# Substitutions in a minibinder against a Mut7-C RNAse domain-containing protein

The target is a Mut7-C RNAse domain-containing protein from Campylobacterota.

Target sequence: MDCRGFVADVHLAKLAKYLRLLGFDTLYFNHIEDNELLHIAKEQKRLILSKDKRLCERDKKRCLLITEKDLEAQIKEVLQRCSNLKCKPFSRCLVDNIPLEPIEKGKILDRLPPKVKRYYTQFWICPTCGRIYWHGSHYEKMKRFIEQVCD

Starting binder sequence: FFQSVPGSPEFYLRHFRDSSGEQIPPDSPEFEAILERAAAKGANLGPEQIREIRRRYRRALRLAAQ

A model of the two together, with the target as the first chain:
């Protein structure tokens, strides 16, 4: 199935964050009425991600019922439904969903914690909120996770 | 993990300016319009995120006034 973007309901905050981590356009709302959620999905061509069977029965074409409890299994449910999506890890702001831009370390030295300034060389910025990102500790564990769920 | 630090006070001061380059008041319609344009570009700006952006911008304004 050809997917463009997602909107996750209140129960799927962690899934939404990790879909953003994998580079997928994902909106998340901690509170939203069902009719508004369906409207957003239709108007913005987004697949709803929800644990609510009754919501998904109202519009099966625009809703994926998430049945797994484990995060990795939930991500696999999404990727199986959206078989043409390609992971682009670390490409989106985890907070506001906007694509990140690379930024030179020299432009941001004064904003980095001392250990980050000493040991890291690659950085990205969110052009909307200004957050500066880098591949922190446990990056290798995260790479292995990505390899398990992405092609 | 993918770790981060928040945007700087200088980022907020640059980001919230009107067409003449003047600072936008944080409780103004112009402030809301900038956020609406970001949301139209795909930014996920719920009430809590908007409160945080406004708070950081207010702090940046206070620091610039010192």
């Amino acid at each position: 199935m050809d997917c463009r973007g997602f909107v996750a309901d209140v129960h799927l905050a962690k899934l939404a964050k990790y879909l953003r981590l994998l580079g997928f356009d994902t909106l998340y709302f901690n509170h939203i009425e069902d009719n508004e959620l369906l409207h957003i999905a239709k108007e913005q061509k987004r697949l709803i991600l929800s644990k609510d069977k009754r919501l998904c029965e109202r519009d099966k074409k625009r809703c994926l019922l998430i049945t797994e409890k484990d995060l990795e299994a939930q991500i696999k449910e999404v990727l199986q439904r959206c078989s043409n999506l390609k992971c682009k890890p670390f490409s989106r702001c985890l907070v506001d969903n906007i694509p990140l831009e690379p930024i030179e370390k020299g432009k941001i030295l004064d904003r980095l914690p001392p250990k980050v300034k000493r040991y890291y060389t690659q950085f990205w910025i969110c052009p909307t909120c200004g957050r500066i990102y880098w591949h922190g500790s446990h990056y290798e564990k995260m790479k292995r996770f990505i390899e398990q769920v992405c092609d | 993990f993918f770790q981060s630090v928040p945007g700087s006070p200088e980022f907020y001061l640059r980001h919230f300016r009107d067409s003449s380059g003047e600072q936008i008041p944080p409780d103004s319609p112009e402030f809301e319009a900038i956020l609406e344009r970001a949301a139209a570009k795909g930014a996920n700006l719920g009430p809590e995120q908007i409160r945080e952006i406004r708070r950081r911008y207010r702090r940046a304004l206070r620091l610039a006034a010192q």

All structures and binding effects described here were predicted by computation, and none was measured in a laboratory.

1. With F11Y, computed binding went down. F11, in the binder's first helix, had rested against the target's P127, T128, C129 and G130. Tyrosine kept most of that contact, reached target I125 and formed a hydrogen bond to the target backbone at P127. The new bond may not have repaid the cost of taking a hydroxyl out of water. The starting design remained the running best.

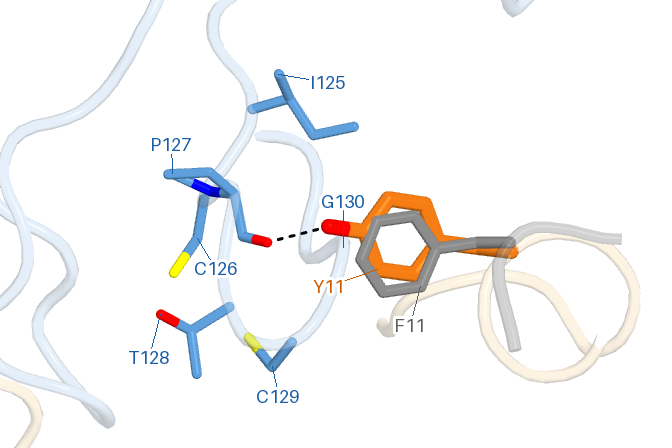
F11Y is shown beside target residues I125 to G130, with the old side chain gray, the new one orange and the target's residues blue. Only one of the repeated predictions is pictured each time, with dashes for its possible hydrogen bonds; the text counts only contacts that most of the models share.

2. The mutant combining F11Y and A43D was predicted to bind worse and was set aside. It could not be placed reliably on the target, so its contacts were unknown. Binder A43, in a loop, had touched the target's I98, a nonpolar neighbor poorly suited to a carboxylate. Since F11Y alone had still given a defined complex, the aspartate probably added a problem of its own.

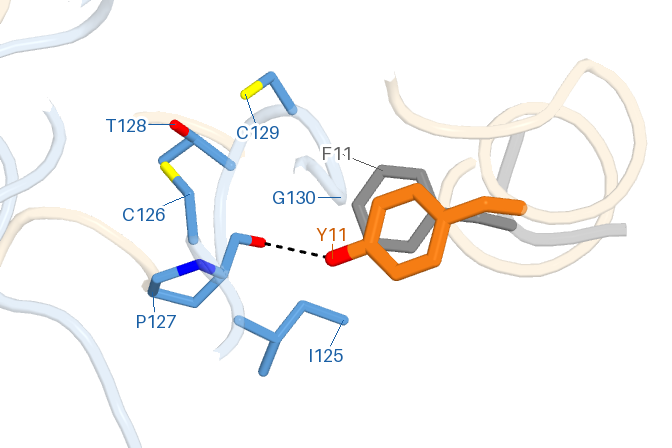
The F11Y substitution of this mutant is shown with target residues I125 to G130.

3. F1Y together with G7H underperformed in silico, and neither was kept. In the binder's N-terminal loop, F1 had lain against target M142 and made a backbone hydrogen bond with target G136, while G7 had only grazed target R111 and C129 to R131. The mutant's binding geometry was uncertain, and the loss could not be assigned to either substitution.

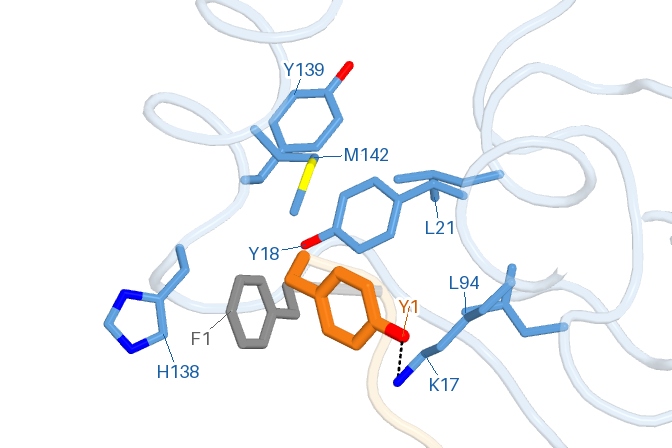
F1Y is shown with target residues K17, Y18, L21, L94, H138, Y139 and M142.

4. E48K left predicted affinity about where it had been. E48, in the binder's third helix, had only brushed the target's N30, and lysine found no lasting partner. Elsewhere, a hydrogen bond to target R111 passed from binder P6 to S8, and binder R14 came near that like-charged arginine. Tolerance of a charge reversal suggested that position 48 mattered little, and the running best was unchanged.

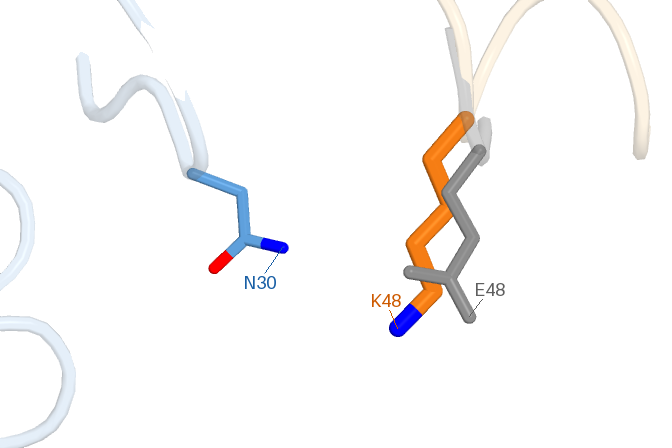
E48K is shown with target residue N30.

5. The G42W mutant was predicted to bind more weakly. The backbone of binder G42, in a loop, had formed a hydrogen bond with target N97. Tryptophan gave this up and spread over the target's I98, P99, P127 and T128. Binder A43 also lost its contact with target I98, and binder N44 its hydrogen bond to target R20. The large ring seemed to have gained surface by displacing a well-seated loop, and glycine was retained.

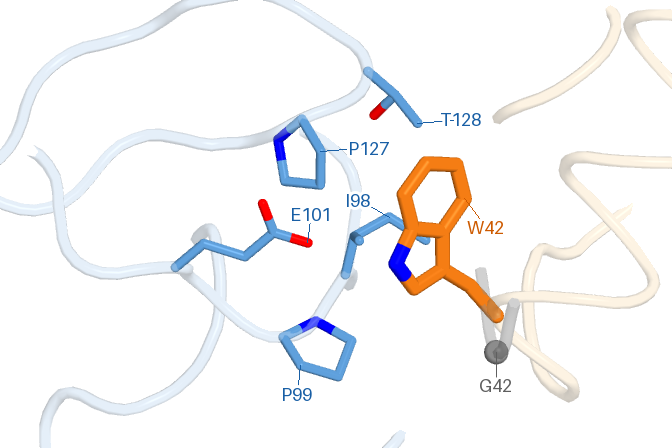
G42W is shown with target residues I98, P99, E101, P127 and T128, with the old binder laid onto the new pose.

6. With Q49R, predicted affinity rose sharply. Q49, in the binder's third helix, had made no persistent contact with the target. Arginine formed a salt bridge with target D96 and lay against target V95 and C129. Its shape likely suited the site, with a long aliphatic stem for the nonpolar neighbors and a positive tip for the carboxylate. This mutant became the running best.

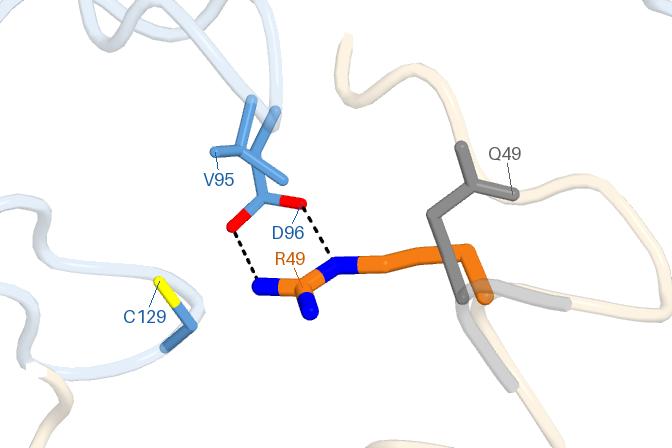
Q49R is shown with target residues V95, D96 and C129.

7. F11I made little difference to computed binding. The binder's phenylalanine had covered target I125, T128, C129 and G130, whereas the smaller isoleucine reached only C129. Binder Y12 lost its hydrogen bond to the target backbone, but binder H15 gained bonds to the backbone at target P127 and T128, which may have compensated. A nonpolar replacement was thus tolerated where tyrosine had not been, though F11 stayed in the running best.

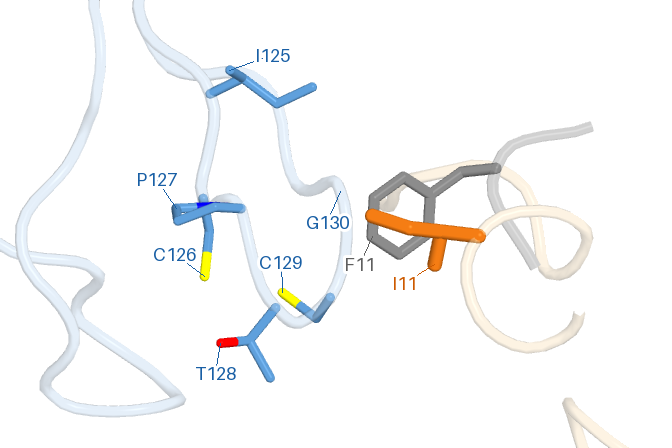
F11I is shown with target residues I125 to G130.

8. Q3N outperformed the running best in silico. Both amides, in the binder's N-terminal loop, touched target W134 and G136 and kept the backbone pairing with W134. The shorter asparagine exchanged glutamine's additional hydrogen bond to W134 for bonds to the target backbone at G136 and S137. A less flexible side chain meeting fixed backbone groups plausibly outweighed the contacts that binder F1 and F2 lost. N3 was carried forward alongside R49.

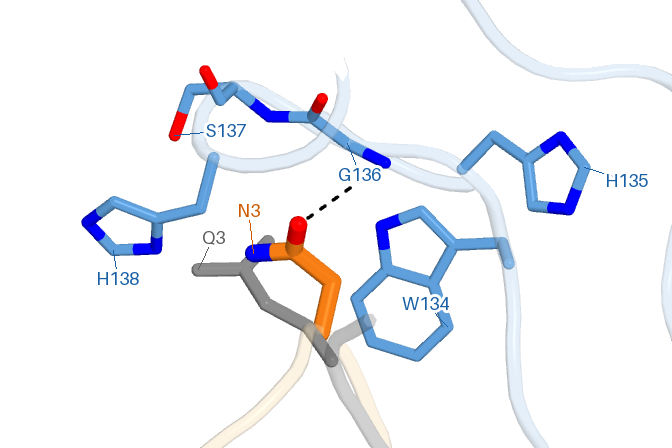
Q3N is shown with target residues W134, H135, G136, S137 and H138.

9. The Y12W mutant was predicted to bind about as well as the running best. Y12, in the binder's first helix, had offered a hydrogen bond to the backbone of target C129, and tryptophan leaned against that residue instead. The polar bond and the ring contact appeared to be of similar worth. Tyrosine was kept.

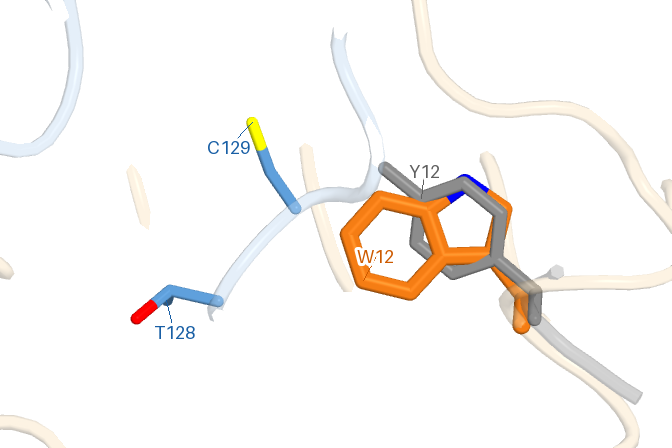
Y12W is shown with target residues T128 and C129.

10. Computed binding went down with R49Y. Tyrosine touched the target's V95, D96 and C129, but being neutral it could not preserve the salt bridge to D96. Binder N3 and P6 also lost hydrogen bonds, to target G136 and R111 respectively. With arginine ahead of both glutamine and tyrosine, positive charge looked more valuable here than simply filling the space, and R49 stayed.

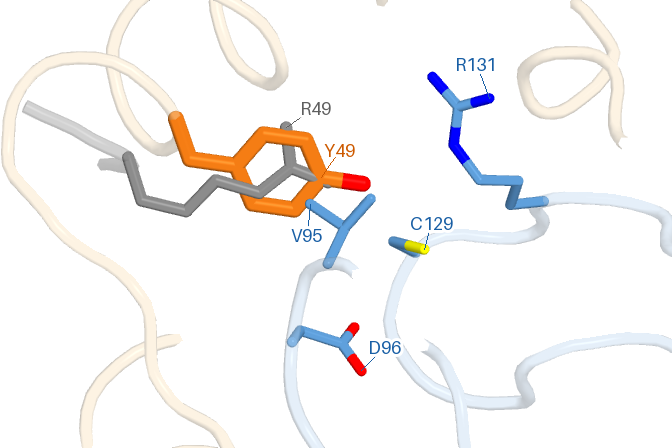
R49Y is shown with target residues V95, D96, C129 and R131.

11. S4V paired with N44I was predicted to bind far worse, and the running best stood. No dependable arrangement of the complex emerged. Binder S4 had formed a hydrogen bond with target R131, while binder N44 had bonded to target R20 and to the target backbone at Y28 and D96. Both loop residues were replaced by branched, nonpolar side chains unable to make hydrogen bonds. That was a likely cause, although their separate shares were unknown.

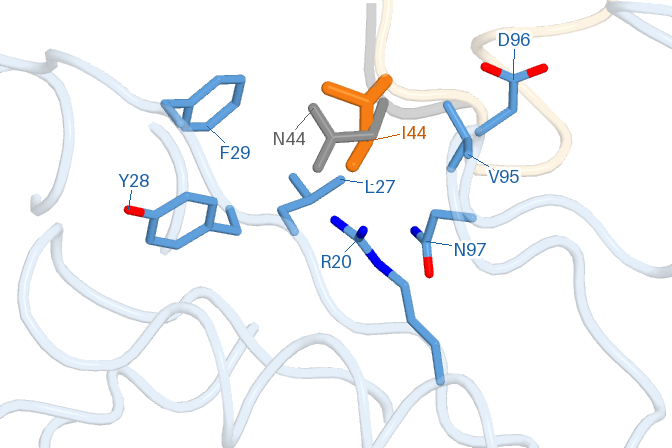
N44I is shown with target residues R20, L27, Y28, F29, V95, D96 and N97.

12. Predicted affinity fell steeply with G7W. Binder G7 had sat at the fringe of target R111, C129, G130 and R131. Tryptophan only skimmed R111, and the backbone of neighboring binder P6 lost its hydrogen bond to that arginine. These small contact changes did not explain so large a drop. The loop may need a backbone shape that glycine adopts most easily, which would also fit the earlier mutant containing G7H. G7 was retained.

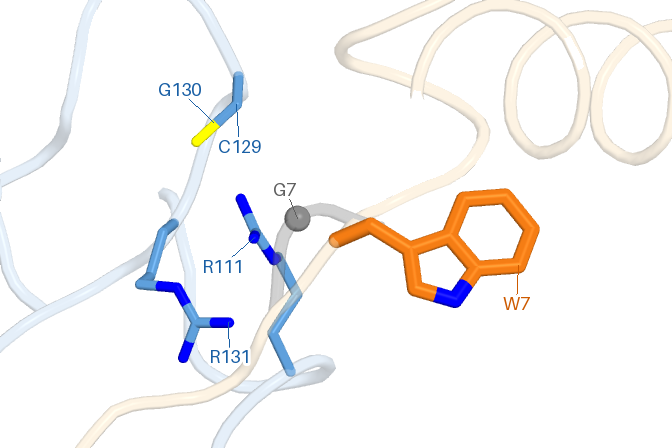
G7W is shown with target residues R111, C129, G130 and R131.

13. The mutant carrying F11K and E48N underperformed badly in silico and was discarded. Its position on the target was too uncertain to read contacts from. Lysine put a charge where binder F11 had covered target I125 and T128 to G130, whereas binder E48 had scarcely met the target and had already tolerated a substitution. F11K was therefore the likelier cause, though it was not tested alone.

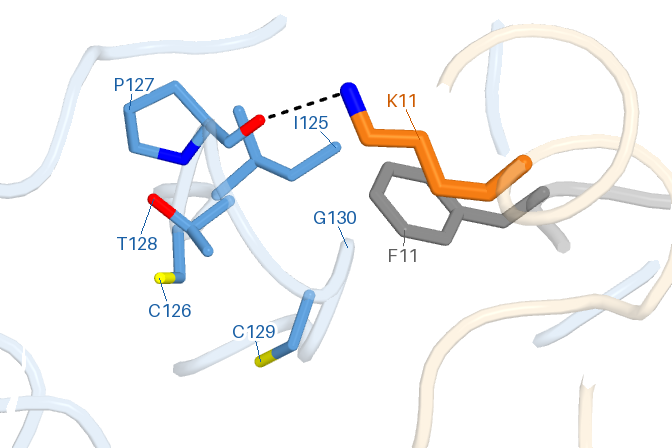
F11K is shown with target residues I125 to G130.

14. With A38I and I53Y together, the design was predicted to bind more tightly. In the binder's second helix, A38 had only grazed target I98 and T128, and isoleucine settled against T128. In the third helix, I53 had lacked a stable target partner. Tyrosine reached across target D96, T128 and C129, making hydrogen bonds to D96 and the T128 backbone, and binder A43 gained contact with D96 too. Both substitutions joined the running best, though this mutant could not separate their effects.

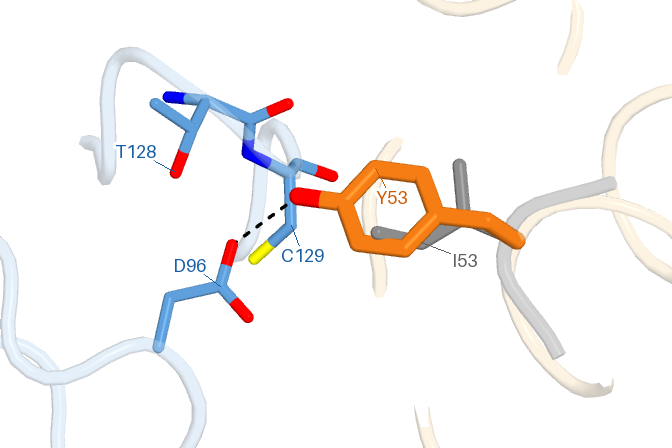
I53Y is shown with target residues D96, T128 and C129.

15. The reversion Y53I, with I38 left in place, sent computed binding far down. Isoleucine again failed to engage the target, so the hydrogen bonds and ring contacts around target D96, T128 and C129 disappeared. Binder A43 also lost its contact with D96. This isolated the tyrosine as a major contributor and suggested that it, more than I38, had driven the preceding gain. Y53 was kept.

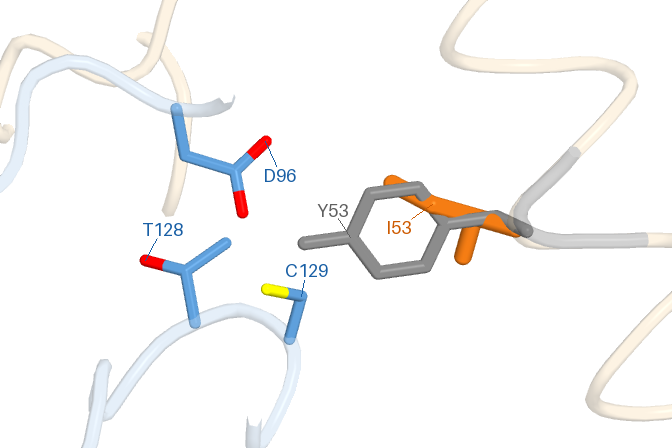
Y53I is shown with target residues D96, T128 and C129.

16. E48D was essentially neutral for predicted affinity. Like the glutamate, the shorter aspartate made only glancing contact with target N30. Together with E48K, this suggested that neither length nor sign of charge mattered much at this edge of the binder. The running best kept E48.

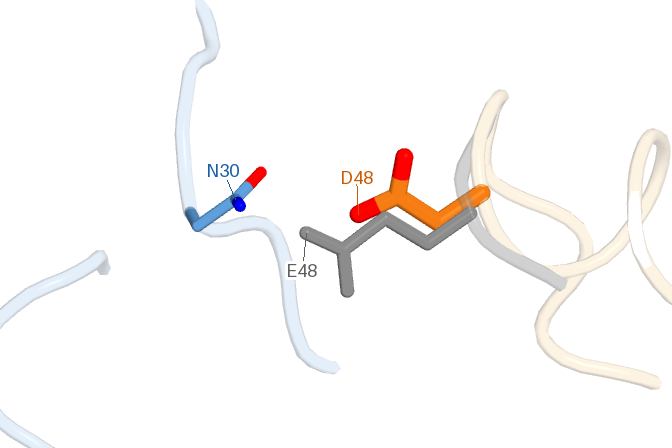
E48D is shown with target residue N30.

17. The Y53L mutant was predicted to bind worse. Leucine still touched target C129 but lost tyrosine's contacts and hydrogen bonds with target D96 and T128. Farther away, binder F2 lost contact with target L21, L94 and M142. The drop was smaller than with isoleucine, perhaps because leucine retained some contact, but neither aliphatic residue replaced the ring and its hydroxyl. Y53 remained.

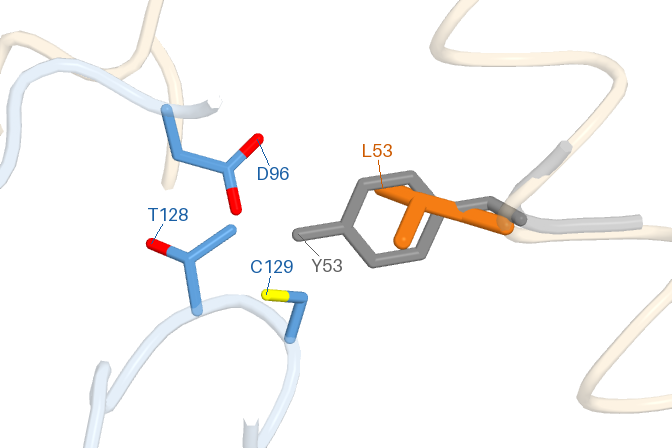
Y53L is shown with target residues D96, T128 and C129.

The best design overall came from trial 14 and carried Q3N, A38I, Q49R and I53Y. It was predicted to bind far better than the starting design, with a confidently modelled interface.

Final binder sequence: FFNSVPGSPEFYLRHFRDSSGEQIPPDSPEFEAILERIAAKGANLGPERIREYRRRYRRALRLAAQ

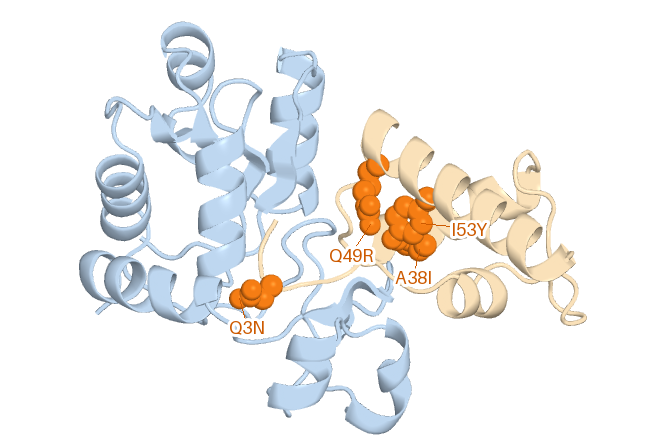
The whole final complex is shown with the target pale blue, the binder pale orange and the side chains that differ from the start as orange spheres.

Against this target, the predictions most clearly favor a binder that engages target D96 and its surroundings from the third helix. Binder position 49 does best with arginine, which supplies a salt bridge. Position 53 does best with tyrosine, whose ring and hydroxyl link target D96 to T128 and C129. Neutral replacements at 49 and aliphatic ones at 53 lowered predicted affinity. Binder I38 adds contact with target T128, but its own benefit was not established.

In the binder's N-terminal loop, the predictions favor asparagine at 3, bonding to the target backbone near G136, and glycine at 7. Binder F2 lies against target L21, L94 and M142, and binder V5 pairs with the backbone of target I132, although neither was varied. Position 11 appears to need a nonpolar side chain, with phenylalanine and isoleucine comparable. Position 12 accepts tyrosine or tryptophan, and position 48 tolerates either charge.

The predictions argue against bulk at binder positions 7 and 42 and a hydroxyl at 11. More tentatively, because the evidence came from paired substitutions, they also argue against a charge at 11 or 43 and against removing the hydrogen-bonding side chains of binder S4 and N44.